# Designing a nanobody against a phage tail assembly chaperone

The target is a tail assembly chaperone from Caudoviricetes sp.

Target sequence: MQKIKINATSIGREKPVVLPVTVANVKKTLEFQAKQYNDGKKLEKYFQDGQADTSDVDFLLDNNLVMANQLDNIVKYITDVLELTDEEVEKLNNASTNDVYTLSSEISSKFINPSGEEVEEGGTPSKPQQSINEH

Starting nanobody, numbered sequentially like the target: QVQLQESGGGLVQAGGSLRLSCAASGNTIGILHMGWYRQAPGKEREFVAGILRLKTKYADSVKGRFTISRDNAKNTVYLQMNSLKPEDTAVYYCAAYDMFDVEEYWGQGTQVTVSS

Predicted complex (target, then binder):
């Protein structure tokens, strides 16, 4: 069975955690990504004309609520996939937001692309410039 | 901090193509939205294309010709510009919004010149 390795030193796992690429783990990851997508979608209305107005109180409140909910979903995802103990969940909740996001990103990306190949998101990039210099 | 570096600009004949790149470095984990903006001489900066996670949005003037994409492993956003017109001539800027800093970060810009 194909396996991935996760560095989880931020929650006290000194050795890399080895996880099997099972249907269950891939499904948990896809569901997690869908939840994160749906939460971020609530902020789309503030970017209709480009950048958001960071002095807009409604934007700031929605940004805080989205961030809090995304962090909650991340803690649940890591807990479920790594089968964390209550002590490890406490360590996770006391870790920096950067560490929590980094750990969830490592886990989710490796289940989606266990071979380690790079992928692009969004629109499809086209070929490099095909122009000729006129001036 | 987040630092943004644009590349890929240049001179191209009308009808041609260019691919712009914007590499993000520093603490990039909180970046929610990345976008491309442009400023032609004597004009105000205008939105060109943006990406918020997987959702893309384009200015009407570039729809169907430009494509924005993001490579999360490289912390890089791209703008593929096809069927270029002289009116696309501008300095193109990359910008990123970081939801943890509640801050916009901007690149230095890259010149795109489309000759007829």
């Amino acid at each position: 069975m194909q396996k991935i390795k996760i560095n989880a030193t931020s929650i006290g796992r000194e050795k890399p955690v080895v996880l099997p690429v099972t249907v269950a783990n891939v499904k948990k990851t896809l569901e997690f990504q869908a939840k994160q997508y749906n939460d971020g979608k609530k902020l789309e209305k503030y970017f209709q004309d480009g950048q958001a107005d960071t002095s807009d109180v409604d934007f700031l409140l929605d940004n805080n609520l989205v961030m809090a909910n995304q962090l909650d979903n991340i803690v649940k995802y890591i807990t479920d996939v790594l089968e964390l103990t209550d002590e490890e969940v406490e360590k996770l909740n006391n870790a920096s937001t950067n560490d929590v996001y980094t750990l969830s990103s490592e886990i989710s990306s490796k289940f989606i692309n266990p071979s380690g190949e790079e992928v692009e998101e969004g629109g499809t990039p086209s070929k490099p410039q095909q122009s000729i210099n006129e001036h | 901090q987040v630092q943004l570096q644009e590349s890929g600009g240049g001179l191209v004949q009308a009808g041609g193509s260019l691919r712009l790149s914007c590499a993000a470095s520093g603490n990039t984990i909180g970046i929610l939205h990345m976008g491309w903006y442009r400023q032609a001489p004597g004009k105000e900066r205008e939105f060109v294309a943006g990406i918020l996670r997987l959702k893309t949005k384009y200015a009407d003037s570039v729809k169907g010709r430009f494509t924005i994409s993001r490579d999360n492993a490289k912390n890089t956003v791209y703008l593929q510009m096809n069927s270029l017109k002289p009116e696309d001539t501008a300095v193109y800027y990359c910008a990123a919004y970081d939801m943890f800093d509640v801050e916009e970060y901007w690149g230095q810009g890259t010149q795109v010149t489309v000759s007829s």

Every structure and binding outcome described here is computed rather than measured.

## N27S and L52N

The binder's N27, in CDR1, grazes target N98, while L52, in CDR2, rests against target E44 and F47. Is replacing both a gain, a loss or neutral for predicted binding?

A loss. S27 hydrogen-bonds to N98 and N52 to E44, but position 52 leaves F47. The polar contacts may not repay that lost hydrophobic packing, though either replacement could be responsible.

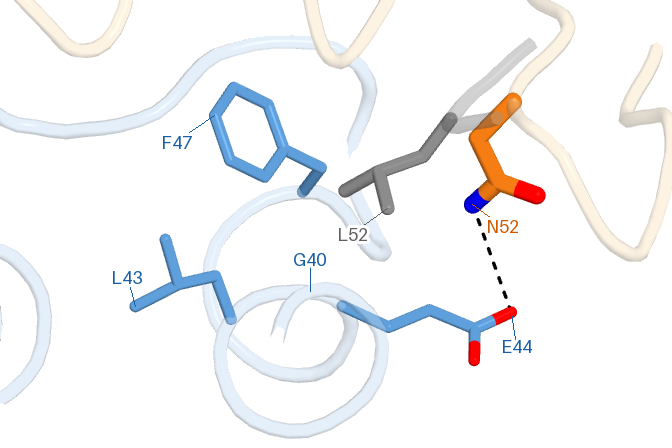
L52N near target E44 and F47, with the old side chain gray, the new one orange and target residues blue. Each close-up shows one of several predicted models, with close polar atoms joined by dashes; only those that persist from model to model count as bonds in the text.

## L52I and V102L

The binder's L52 touches target E44 and F47, and V102, in CDR3, touches target T54. Would this mutant be expected to raise or lower binding?

Neither, so the parent stays. I52 keeps both neighbors and adds target L43, while L102 trades T54 for target L60 and N63. These conservative replacements probably exchange one adequate fit for another.

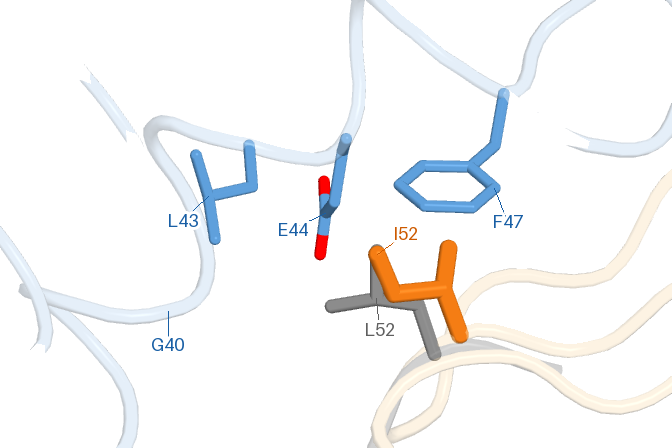
L52I beside target L43, E44 and F47.

## H33P and R53T

The binder's H33, in CDR1, lies against target F47, and R53, in CDR2, against target Y37. Do these replacements strengthen predicted binding?

No, it weakens. P33 still meets F47, and T53 adds hydrogen bonds to target E44 and the G40 backbone. However, the nanobody shifts, and its L32 loses target L43. Proline may distort CDR1, but its effect cannot be separated from threonine's.

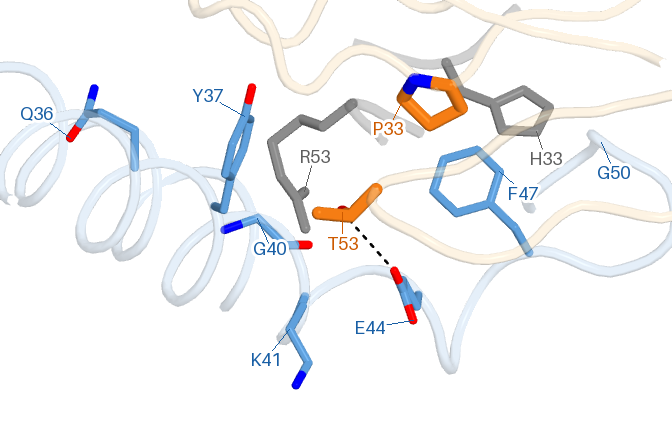
R53T and H33P with target Y37, G40, E44 and F47.

## I51L

The binder's I51, in CDR2, has no lasting contact with the target. Does leucine here undermine the parent's modelled binding?

Yes, severely, and no reliable binding arrangement emerges. Contacts do not explain this. Isoleucine's branching near the backbone may support the shape of CDR2 in a way leucine cannot.

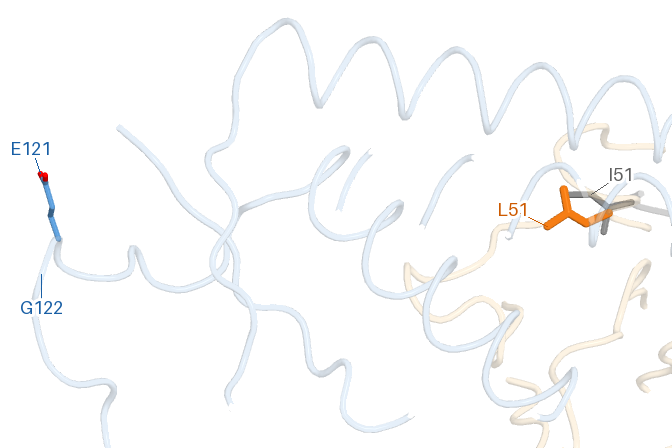
I51L with target E121 and G122.

## H33W and K55S

The binder's H33 touches target F47, and K55, in CDR2, leans on target E44. Is this pair predicted to disrupt association?

No, it is predicted to promote association, and this mutant becomes the parent. The nanobody shifts, with W33 covering target F47, G50 and Q51, and S55 hydrogen-bonding to E44. Tryptophan's broad ring plausibly suits the exposed surface around a loop glycine, while serine offers the acid a short hydrogen-bond donor. Neither can be credited alone.

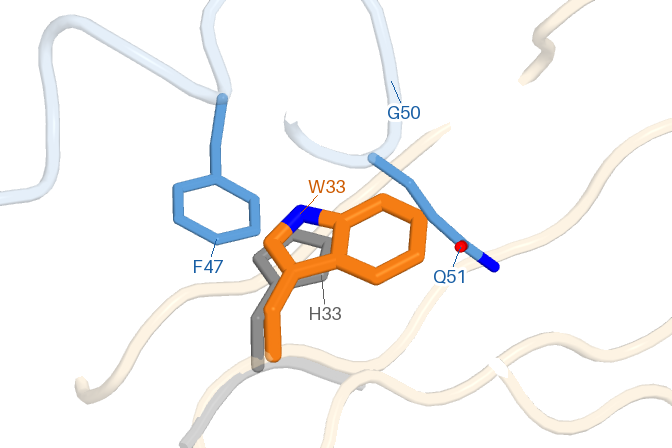
H33W with target F47, G50 and Q51.

## A96H

The binder's A96, at the base of CDR3, just brushes target Q51. Does histidine count as a gain, a loss or neutral for computed binding?

A large loss. H96 finds no stable partner, and the nanobody moves: its L32 and L52 lose target F47, and its W33 loses Q51. The ring probably crowds a tight space and displaces the neighboring loops.

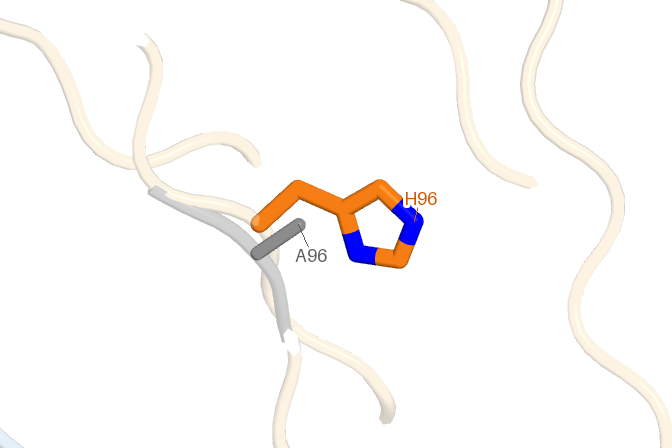
A96H, with no target residue close enough to be drawn.

## L32P and L54Y

In this parent, L32 in CDR1 sits against target L43 and F47, while L54 in CDR2 has no consistent partner. Should predicted binding rise or fall?

It falls sharply, and the nanobody can no longer be placed with confidence. Proline shortens a hydrophobic side chain and restricts the backbone, which could explain the result, although the bulky tyrosine may contribute.

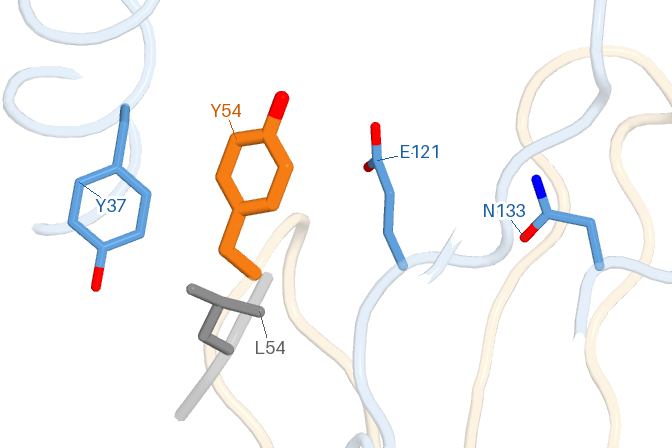
L54Y with target Y37, E121 and N133.

## G30F

The binder's G30, in CDR1, makes no regular target contact. Does adding a phenyl ring strengthen modelled binding?

No, it stays about the same, and the parent is kept. F30 reaches target M67 and T97, but the binder's N27 loses its hydrogen bond to target N98, and its F100 leaves target Y101. The gains and losses appear to cancel.

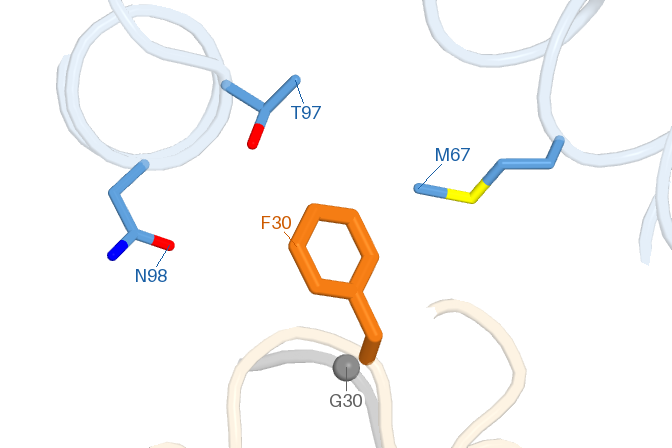
G30F near target M67, T97 and N98.

## I29F and W33Y

The parent's I29, in CDR1, contacts target Y101, and its W33 spans target F47, G50 and Q51. Do these replacements undercut its predicted binding?

Yes, they weaken it. F29 adds target I74, and Y33 keeps all of tryptophan's neighbors, but the nanobody shifts and its K57 loses a hydrogen bond to target Q48. Either ring may fit less well despite touching the same residues.

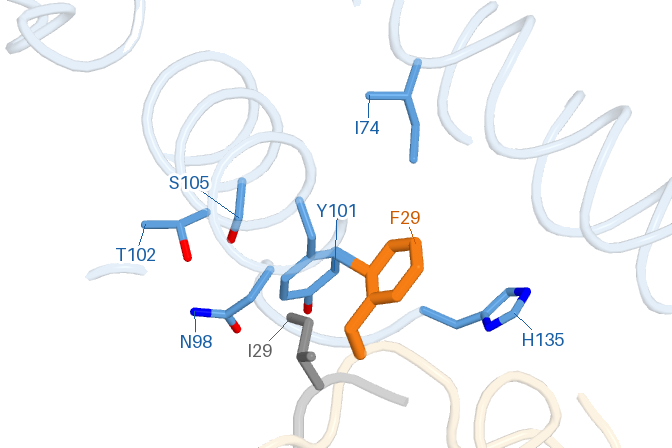
I29F near target I74, Y101 and T102.

## L32N and A95Q

The binder's L32 rests on target L43 and F47, while A95, at the start of CDR3, only skims target Q51. Do two amide side chains disrupt the computed association?

Yes, badly, leaving no dependable model of the complex. Asparagine is a poor match for a hydrophobic patch, and glutamine may overfill alanine's space. Both mutants lacking L32 fare very poorly, suggesting that it matters, but each carries a second replacement.

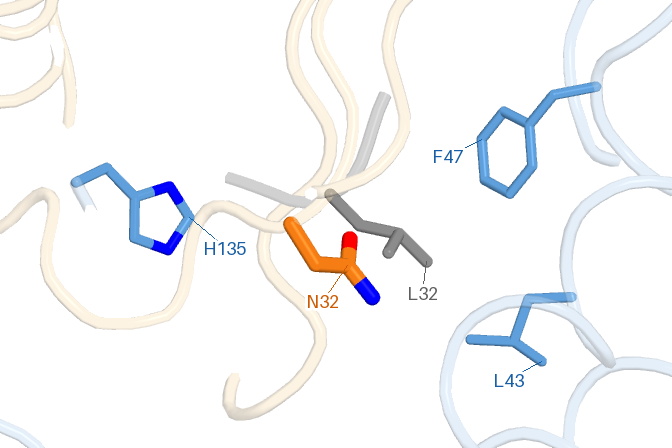
L32N with target L43 and F47.

## R53Q

The binder's R53 lies along target Y37. For predicted binding, is glutamine a gain, a loss or neutral?

A gain, and this mutant is the new parent. Q53 keeps the Y37 contact, hydrogen-bonds to that residue's backbone and reaches target G40. As the nanobody shifts, its I29 gains target T102 and its L32 leaves target F47. A shorter, neutral side chain probably nestles better against this helix, which carries the positively charged K41.

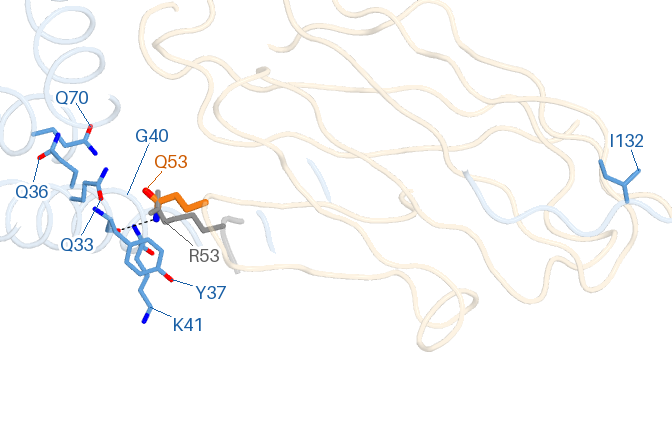
R53Q near target Y37, G40 and K41.

## M99I and F100L

In CDR3, the binder's M99 touches target M67 and hydrogen-bonds through its backbone to target N63. Its F100 contacts target M67 and Y101. Would these replacements raise or lower predicted binding?

Neither, and the parent remains. I99 preserves the hydrogen bond and exchanges M67 for target L43, N63 and V66, while L100 keeps both partners. This largely hydrophobic surface seems to accept several medium-sized nonpolar side chains.

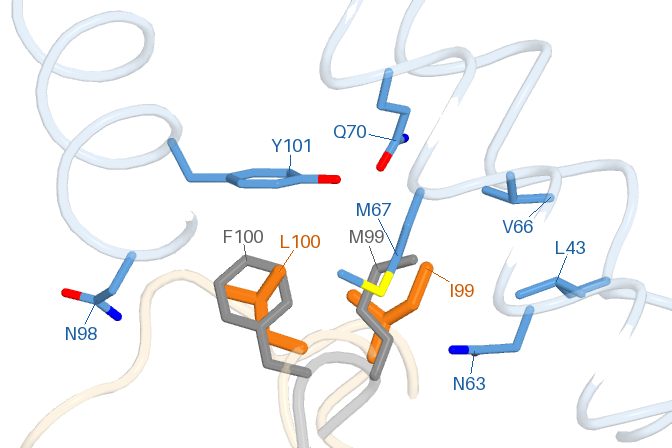
M99I and F100L near target L43, N63, V66, M67 and Y101.

## M99W

The binder's M99 again starts against target M67, with its backbone bonded to target N63. Does tryptophan strengthen computed binding?

No, predicted binding gets weaker. W99 retains the bond and touches target L43, N63, V66, M67, Q70 and Y101. Yet the nanobody moves, its I29 losing target T102 and its L32 losing L43. The large ring probably wins its contacts by pushing CDR1 aside.

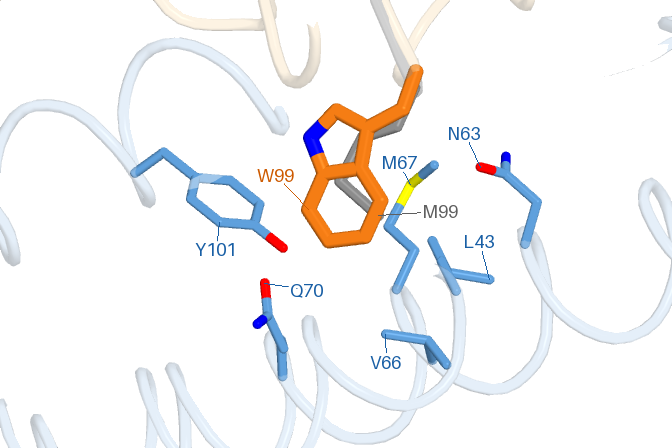
M99W among target L43, N63, V66, M67, Q70 and Y101.

## N27I

The parent's N27 hydrogen-bonds to target N98. Does isoleucine undermine the predicted binding?

Yes, drastically, with no trustworthy placement of the nanobody. Isoleucine's side chain cannot hydrogen-bond. However, the G30F mutant loses the same bond at no net cost, so a disturbed CDR1 shape may also be involved.

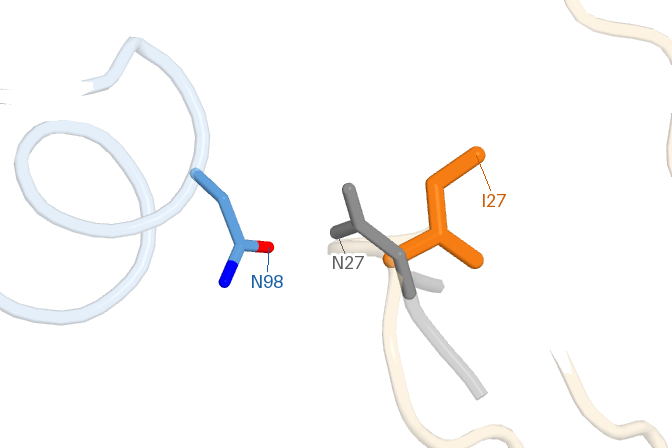
N27I beside target N98.

## K57N and F100L

The binder's K57, in CDR2, touches and hydrogen-bonds to target Q48, and its F100 lies on target M67 and Y101. Is this pair expected to disrupt association?

No, it is expected to favor association, and the mutant replaces the parent. N57 still touches Q48 without the hydrogen bond, and L100 keeps both neighbors, so the contacts do not explain the gain. The neutral result of F100L with M99I hints at a role for K57N, but neither is tested alone.

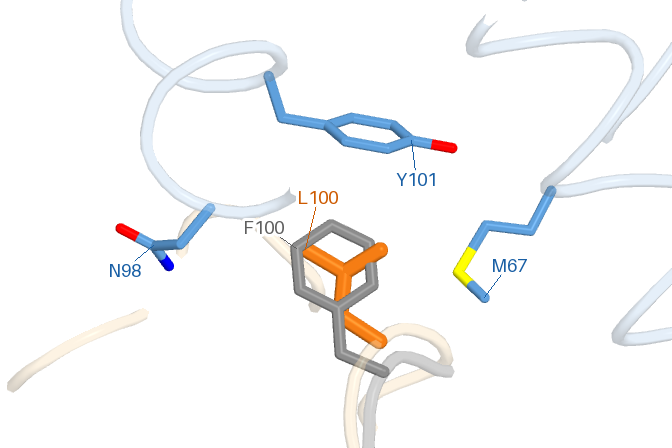
F100L with target M67, N98 and Y101.

## The best design

The best design carries H33W, R53Q, K55S, K57N and F100L. It is predicted to bind far better than the starting nanobody, with a confidently modelled interface.

Its sequence is: QVQLQESGGGLVQAGGSLRLSCAASGNTIGILWMGWYRQAPGKEREFVAGILQLSTNYADSVKGRFTISRDNAKNTVYLQMNSLKPEDTAVYYCAAYDMLDVEEYWGQGTQVTVSS

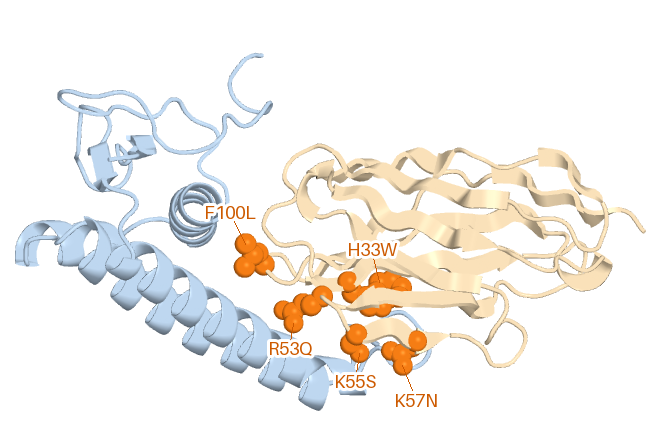
The final complex, with the target pale blue, the binder pale orange and side chains that differ from the start as orange spheres.

## What this target wants

The predictions favor hydrophobic coverage of target L43 and F47, supplied by the binder's L32 and L52, with W33 extending across target F47, G50 and Q51. The binder's Y97 adds packing on target F47 and F59 and a hydrogen bond to target N63. Medium-sized nonpolar residues at binder positions 29, 99 and 100 suit the surface around target V66, M67 and Y101.

Around these patches, the favored design uses neutral polar side chains: Q53 at the target's Y37 backbone, S55 at target E44, N57 at target Q48 and N27 at target N98. Its framework Y37 also hydrogen-bonds to the target's Q51 backbone.

The predictions argue against bulk at binder positions 96 and 99, leucine at 51 and isoleucine at 27. Less certainly, because these come from paired replacements, they disfavor proline at 32 or 33, asparagine at 32 or 52 and glutamine at 95. Above all, they favor preserving the fit of neighboring loops over adding contacts at a single position.